Engineer: The target is a DUF3572 domain-containing protein from Rhizobiaceae: MENRHIHQDAEATAVAVLGWLASEPDMLSRFLALSGVRPDQMRQAVNDPGFLAGMLDFLMAHEPTLMAFCAATGTKPETVMAAAQRYSQPTLGSGEI

The starting binder is an antibody Fv: VH: EVQLVQSGAEVKKPGASVKVSCKASGYTLTDYGMHWVRQAPGQGLEWIGYISLSLGLITYRRKFQGRVTMTADTSTSTVYMELSSLRSEDTAVYYCARSYYDDDTLDPIAYWGQGTLVTVSS VL: DVQVTQSPSSLSASVGDRVTITCRSSQSIRSGIAIKLLSWYLHKPGKAPQLLIYEVSNRASGVPDRFSGSGSGTDFTLTISSLQPEDFATYYCQQESLFIATFGQGTKVEIK

The two are predicted to dock like this:
Amino acid sequence: MENRHIHQDAEATAVAVLGWLASEPDMLSRFLALSGVRPDQMRQAVNDPGFLAGMLDFLMAHEPTLMAFCAATGTKPETVMAAAQRYSQPTLGSGEI
Amino acid sequence: EVQLVQSGAEVKKPGASVKVSCKASGYTLTDYGMHWVRQAPGQGLEWIGYISLSLGLITYRRKFQGRVTMTADTSTSTVYMELSSLRSEDTAVYYCARSYYDDDTLDPIAYWGQGTLVTVSS
Amino acid sequence: DVQVTQSPSSLSASVGDRVTITCRSSQSIRSGIAIKLLSWYLHKPGKAPQLLIYEVSNRASGVPDRFSGSGSGTDFTLTISSLQPEDFATYYCQQESLFIATFGQGTKVEIK
Repeated sequence: MENRHIHQDAEATAVAVLGWLASEPDMLSRFLALSGVRPDQMRQAVNDPGFLAGMLDFLMAHEPTLMAFCAATGTKPETVMAAAQRYSQPTLGSGEI
Repeated sequence: EVQLVQSGAEVKKPGASVKVSCKASGYTLTDYGMHWVRQAPGQGLEWIGYISLSLGLITYRRKFQGRVTMTADTSTSTVYMELSSLRSEDTAVYYCARSYYDDDTLDPIAYWGQGTLVTVSS
Repeated sequence: DVQVTQSPSSLSASVGDRVTITCRSSQSIRSGIAIKLLSWYLHKPGKAPQLLIYEVSNRASGVPDRFSGSGSGTDFTLTISSLQPEDFATYYCQQESLFIATFGQGTKVEIK
């Protein structure tokens, strides 16, 4: 039960970050520039786990950005960290968190 | 200007605890997280952990889990690192260090305290 | 945990030499996403570490242009193009991931 909630929480967190980032045009532009993704490629990119991992890493790499997301959505920083760790792991599922 | 000023050298016996302070000035303590790093004689830099008051987040290196506690006092702009059950291998210079960012910079560790020598000897 | 390994552990060099230090991470830093949290530090005995390079290749404020960083994936390099007397020190690479900082073992650069 806990493992299913952690997996579903990570996906829900990634969706929440994506939605929030889409409402923040300056941050979105910075992230897309860092990731090499053009705005017209974004619909395809959101289906890529690597893009979602990079998006979560972008938040985790800049504390003021992470704080702004957590404040805006009521998400705890630990939840974002767990999601980032989940998306950065290989498909083997054996990595340490 | 950002300054991190640490408490003075400590001499401790094995099994005791030490609490090192790091007083921050030139910024608001809650705006940035604080790292703790140590260097034992003849050894490299070793990360201990990270505390962010704004995020409510504390992360310790696994090796120190259960022996280290990081706290802060915003009224004095001071962060503390307490290491318990001291052993001789804990003899080291302990640094507090703060990340830096601007609009285009991701959080590198850029500001360092002067270091605190902790000596653990029988 | 991320492991970071430096090479060499020490080297001897003369003023004016070109010095190259390498750093290898057990975890890939994504260059295609360009969130690059690898830094280089200079450390002299009795002094706090000094940031030289952040985000793989950006010089910190006040760092001379003889210092440069490069690399991608798991392999990274600090280069000192012409070693000066003040550059004899121990150098560390450092990777940060999810607020965890991991330092390499260090490279001591000594006068020949």

How does it sit?

Analyst: All structures and binding effects here are computed predictions, not experimental results. H: and L: mark the heavy and light chains, target residues have no prefix, and numbering is sequential along each chain.

The site is mostly helical. H:Y50, H:S52 and the backbone of H:G33 hydrogen-bond to E63, with H:L55 packed alongside. CDR-H3 covers A61, H62 and P64 and reaches R30. CDR-L1 lies against S35 and the helix around D57, while CDR-L3 rests on M60.

Engineer: What does H:D104P do in CDR-H3?

Analyst: It is expected to hurt. The aspartate's backbone hydrogen-bonds to R30, whereas the mutant cannot be placed reliably. Proline restricts the backbone and lacks an amide hydrogen, which may not suit this loop.

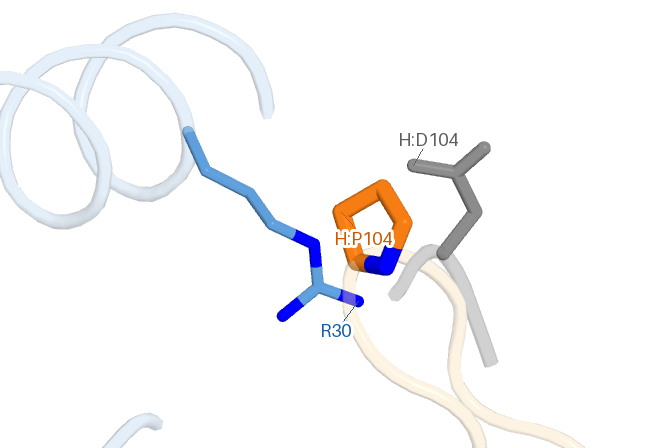
H:D104P near R30, overlaid on the earlier pose, with the old side chain gray, the new one orange and target residues blue. These views use one predicted model apiece and draw its polar contacts as dashes; some don't hold up in repeat predictions, and the text doesn't count them.

Engineer: And H:L55N, in CDR-H2?

Analyst: That swap should hurt badly. Leucine nestles against E63, L66, M67 and P77, a largely nonpolar patch. The mutant has no dependable pose, but a polar amide is plausibly a poor match for that surface.

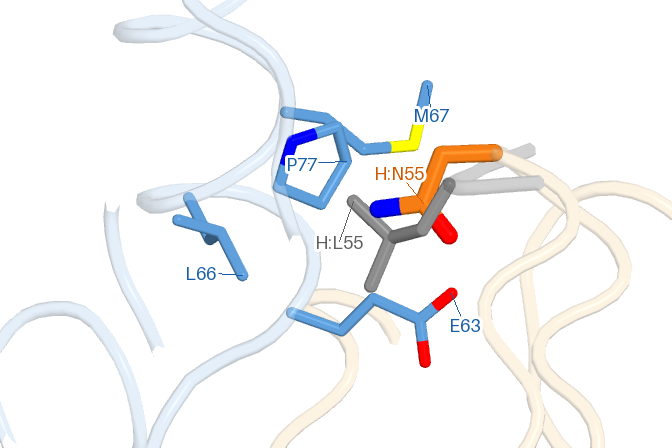
H:L55N overlaid on the earlier pose, with E63, L66, M67 and P77.

Engineer: How about H:T105H in CDR-H3?

Analyst: Little change is expected. Threonine only grazes R30 and H62. The histidine's backbone hydrogen-bonds to H62 without evident benefit, so threonine stays.

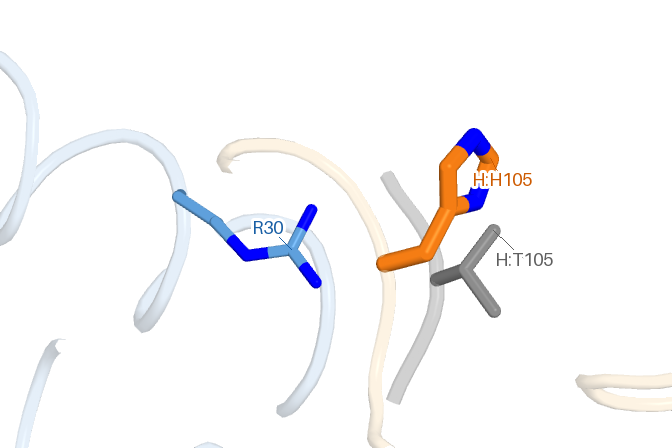
H:T105H beside R30.

Engineer: What happens with L:I35H in CDR-L1?

Analyst: The prediction is about even. Isoleucine lies against G54, D57 and F58, while histidine finds no lasting contact. L:I33 picks up F58, which may offset the loss.

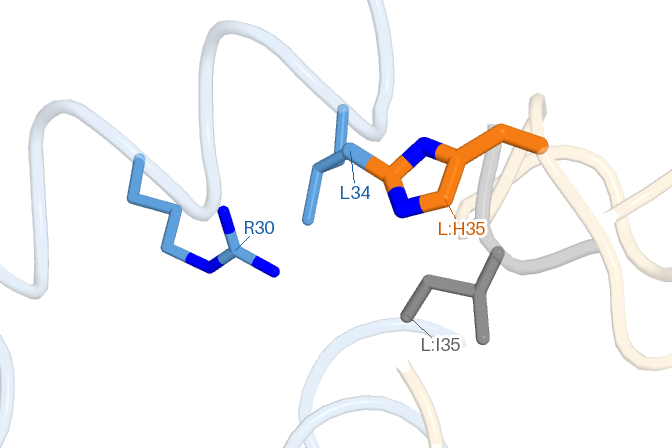
L:I35H with R30 and L34, the old binder overlaid on the new pose.

Engineer: What about H:L55Y?

Analyst: Tyrosine is expected to hurt, though less than asparagine. Leucine's fit against L66, M67 and their neighbours again gives way to an uncertain pose. Together, the two mutants suggest that this patch prefers a nonpolar side chain of moderate size.

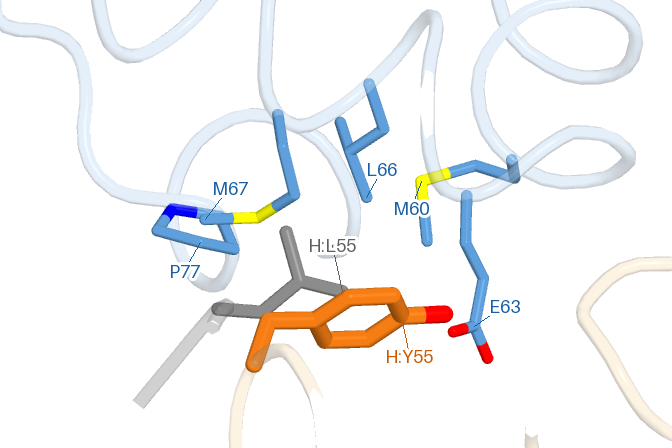
H:L55Y with M60, E63, L66, M67 and P77.

Engineer: And L:I33H in CDR-L1?

Analyst: It should make little difference. Isoleucine leans on S35, while histidine just brushes S35, G50, F51 and G54. That packing seems to matter little in the starting design, which remains the reference, meaning the best so far.

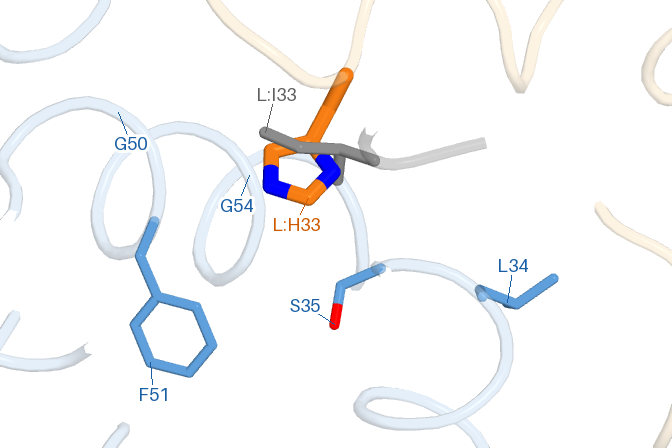
L:I33H among L34, S35, G50, F51 and G54.

Engineer: How does L:L98A fare in CDR-L3?

Analyst: It is expected to help, and becomes the reference. Leucine touches M60 and Q85. Alanine sits against A84 and Q85, and its backbone hydrogen-bonds to D57, while L:I35 gains contact with L34. The smaller side chain may let the loop settle closer.

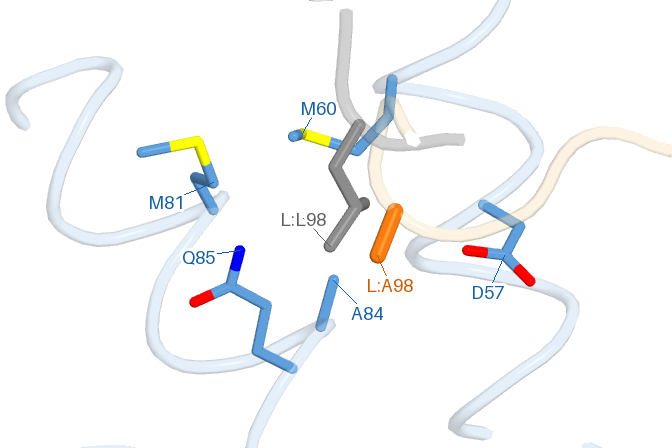
L:L98A with D57, M60, M81, A84 and Q85.

Engineer: What about H:D104S together with L:F99M in CDR-L3?

Analyst: The pair is predicted to help, and both carry forward. Serine keeps the backbone bond to R30. Phenylalanine touches M60 and M81 in the reference, while the more flexible methionine keeps only M60. These contacts don't explain the gain, and neither swap can take sole credit.

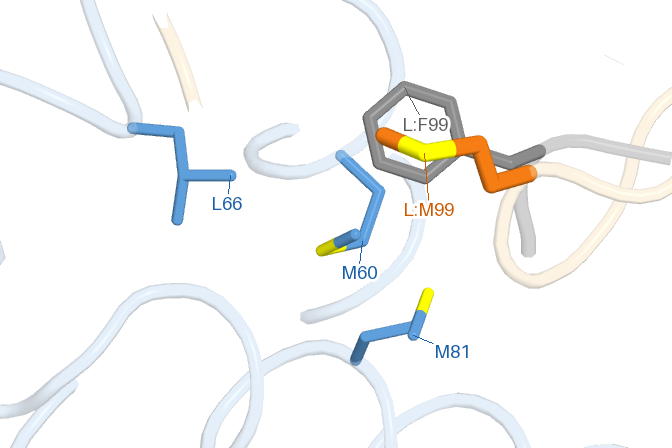
L:F99M with M60, L66 and M81.

Engineer: And H:S104N?

Analyst: No real change is expected, so serine stays. Asparagine makes the same backbone bond to R30 as serine and aspartate. Given the proline result, backbone geometry may matter more here than the choice of small polar side chain.

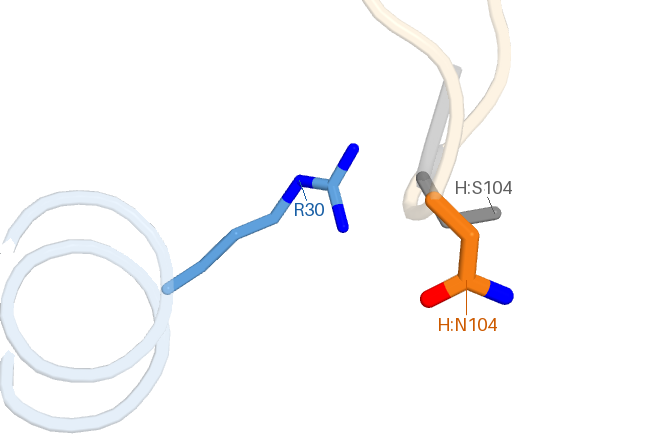
H:S104N beside R30.

Engineer: What does H:G33Y do in CDR-H1?

Analyst: It is expected to hurt a great deal. Glycine by now only skims E63. Tyrosine presses against E63 and hydrogen-bonds to the M60 backbone, but H:Y50 loses its bond to E63. The ring may crowd the polar groups around that glutamate.

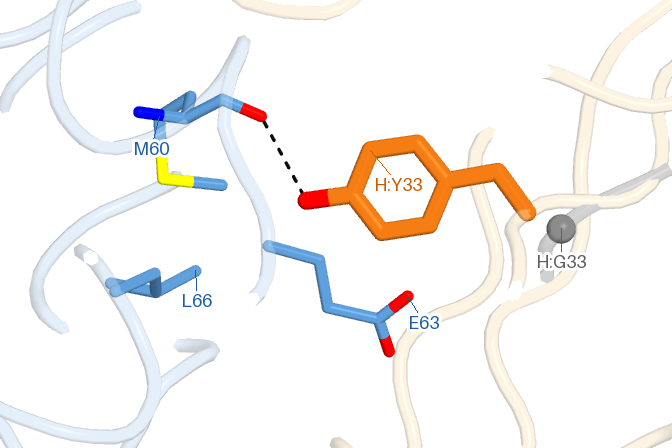
H:G33Y with M60, E63 and L66.

Engineer: How about L:A98L with L:M99F?

Analyst: Restoring both starting residues should hurt. Leucine keeps A84 and Q85 and adds M60, but loses the backbone bond to D57. Phenylalanine holds M60 and adds L66, while H:L57 loses P77. This fits the earlier preference for alanine, though it doesn't isolate methionine's contribution.

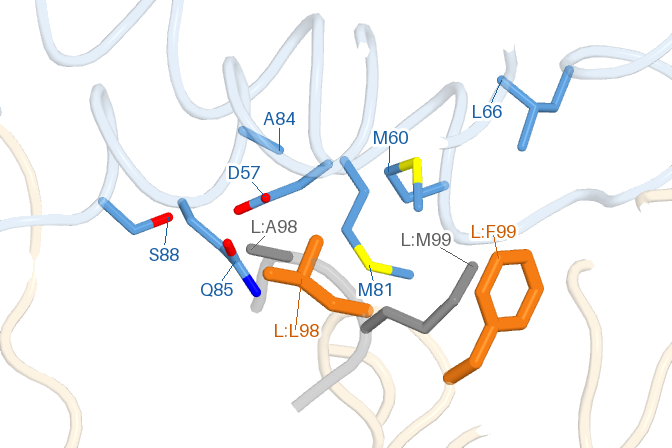
L:A98L and L:M99F with D57, M60, L66, M81, A84, Q85 and S88.

Engineer: And L:R30G in CDR-L1 with L:I100P in CDR-L3?

Analyst: Together they are predicted to hurt severely. In the reference, the arginine hydrogen-bonds to T91 and the isoleucine lightly touches Q85. The mutant's placement is unreliable. Glycine could loosen one loop and proline distort the other, but their effects can't be separated.

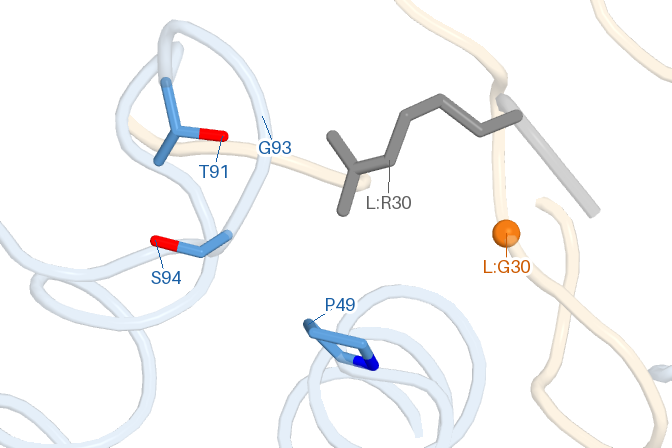
L:R30G overlaid on the earlier pose, with P49, T91, G93 and S94.

Engineer: What happens with H:P108R in CDR-H3?

Analyst: This swap is expected to help, and joins the reference. Neither residue holds a steady contact with the target, so the interface offers no explanation. Removing proline might let the loop adopt a more suitable shape.

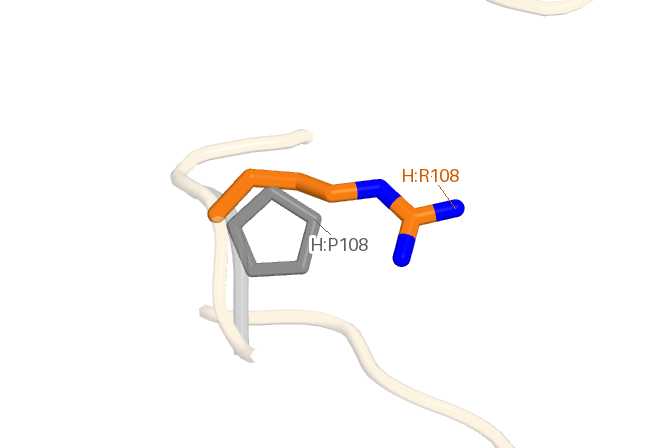
H:P108R, with no target residue near enough to draw.

Engineer: How does H:S52R fare in CDR-H2?

Analyst: It is predicted to be roughly neutral. Serine's hydrogen bond to E63 becomes a salt bridge, and arginine also bonds to the M60 backbone. The backbone of L:A98 gains a bond to Q85, and that of H:D103 trades R30 for H62. However, H:Y50 loses E63 and H:Y101 loses H62. The changes may cancel, and serine stays.

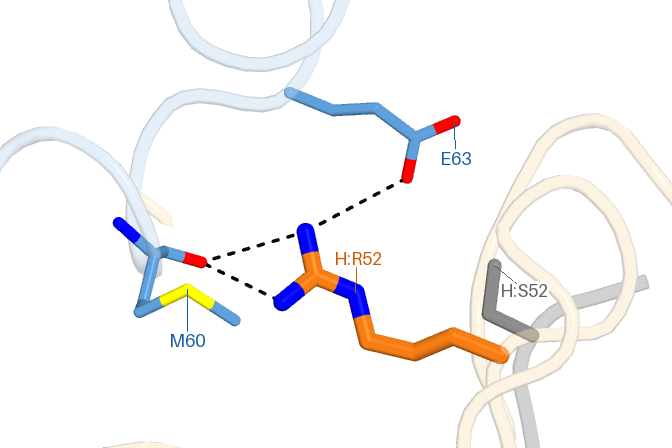
H:S52R with M60 and E63.

Engineer: And L:A34G in CDR-L1?

Analyst: Predicted binding hardly moves. Alanine grazes G54 and glycine grazes S35, so the methyl group seems to contribute little. The reference stands.

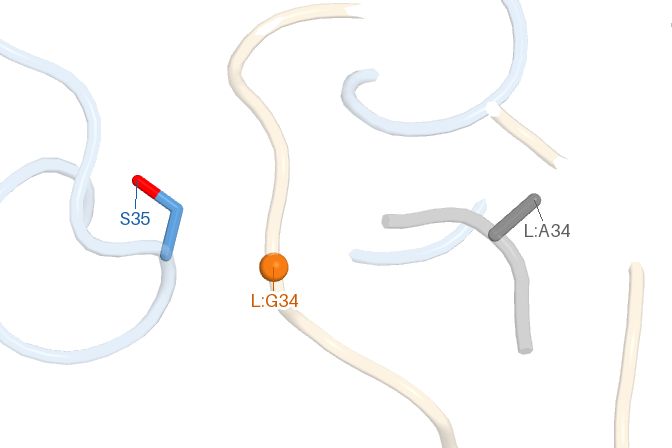
L:A34G near S35, the old binder overlaid on the new pose.

Engineer: What about L:Q27W in the same loop?

Analyst: It should neither help nor hurt appreciably, and isn't kept. Glutamine has no stable target contact, while tryptophan hydrogen-bonds to the S88 backbone. L:I100 gains packing against Q85 but L:I33 loses F51, perhaps an even trade.

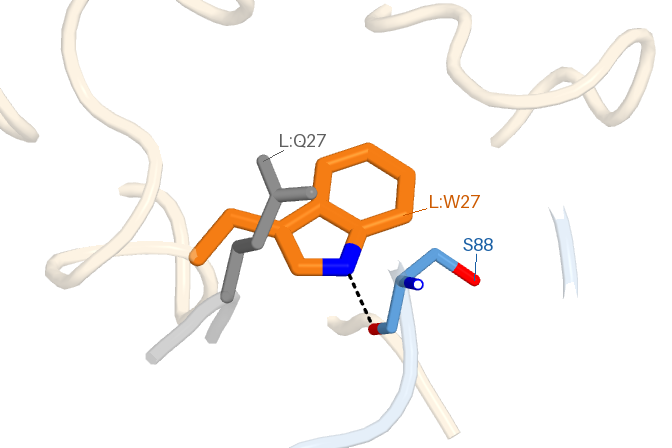
L:Q27W beside S88.

Engineer: And L:G32F, also in CDR-L1?

Analyst: Phenylalanine is expected to help, and this mutant becomes the reference. Glycine has no lasting contact, whereas phenylalanine lies against S35, V37, D48, G50 and F51 and bonds to G50 backbone to backbone. L:S31 gains packing against A53 and hydrogen bonds to D57 and the G54 backbone. L:I33 gives up F51 and L:S97 its bond to D57, but covering this partly nonpolar patch with a ring plausibly outweighs those losses.

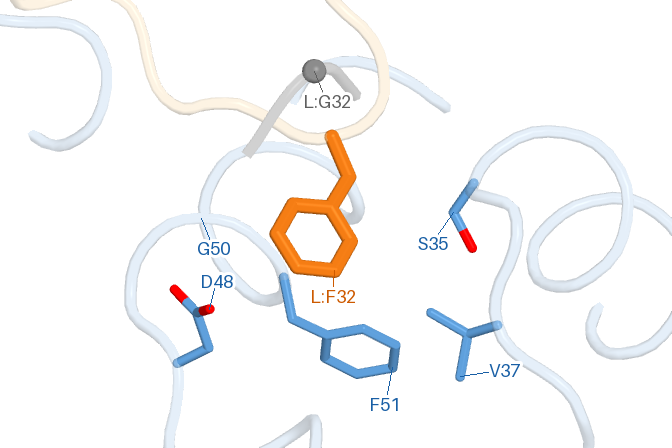
L:G32F with S35, V37, D48, G50 and F51, the old binder overlaid on the new pose.

Engineer: What does H:D107M do in CDR-H3?

Analyst: It is expected to hurt. Both residues rest on A61 and bond to it backbone to backbone, so the direct contacts don't explain why. Elsewhere, L:F32 gains F31 and G54 but loses D48, and L:M99 gains E63. H:L106 loses H62, and L:S31 loses its bond to G54. The longer, uncharged side chain may shift the overall fit.

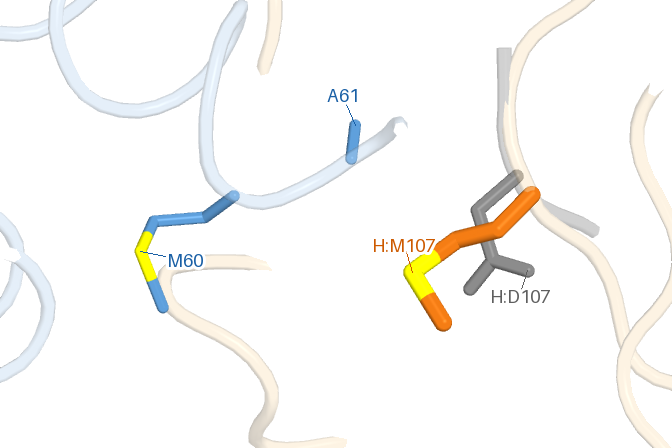
H:D107M with M60 and A61.

Engineer: Which design comes out best?

Analyst: The one carrying H:D104S, H:P108R, L:G32F, L:L98A and L:F99M. It is predicted to bind far better than the start, and its interface is modelled with confidence.

Its sequence is: VH: EVQLVQSGAEVKKPGASVKVSCKASGYTLTDYGMHWVRQAPGQGLEWIGYISLSLGLITYRRKFQGRVTMTADTSTSTVYMELSSLRSEDTAVYYCARSYYDDSTLDRIAYWGQGTLVTVSS VL: DVQVTQSPSSLSASVGDRVTITCRSSQSIRSFIAIKLLSWYLHKPGKAPQLLIYEVSNRASGVPDRFSGSGSGTDFTLTISSLQPEDFATYYCQQESAMIATFGQGTKVEIK

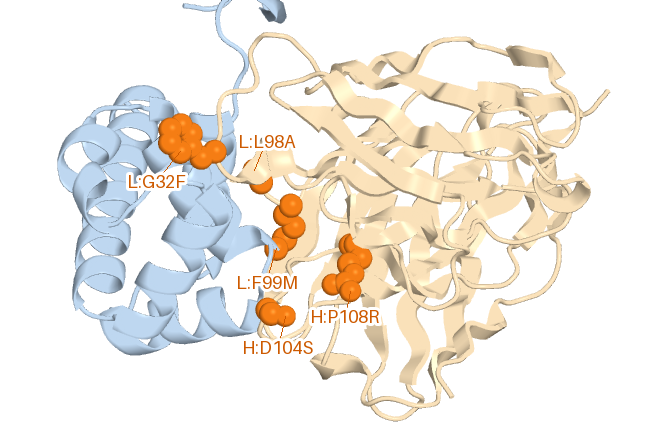
The whole final complex, with the target pale blue, the binder pale orange and side chains that differ from the start as orange spheres.

Engineer: So what does this target want from a binder?

Analyst: The predictions favor hydroxyl groups around E63, supplied by H:Y50, H:S52 and H:S54, with glycine leaving room at H:33. Beside them, a medium nonpolar side chain, H:L55, suits the patch of L66, M67 and P77, and H:L57 extends the packing to M81. In CDR-H3, H:Y101 and H:L106 pack around H62 while the backbone bonds to R30, A61 and H62. That loop does best with a small polar residue at H:104, aspartate over methionine at H:107, and arginine over proline at H:108.

On the light chain, they favor an aromatic ring at L:32 against V37 and F51, hydrogen bonds to D57, and a small residue at L:98 against A84 and Q85. L:M99 covers M60, though its own benefit is unresolved.

They argue against asparagine or tyrosine at H:55, a bulky ring at H:33, proline at H:104, and L:R30G combined with L:I100P. A new contact alone does not promise better predicted binding, especially when it displaces an existing one.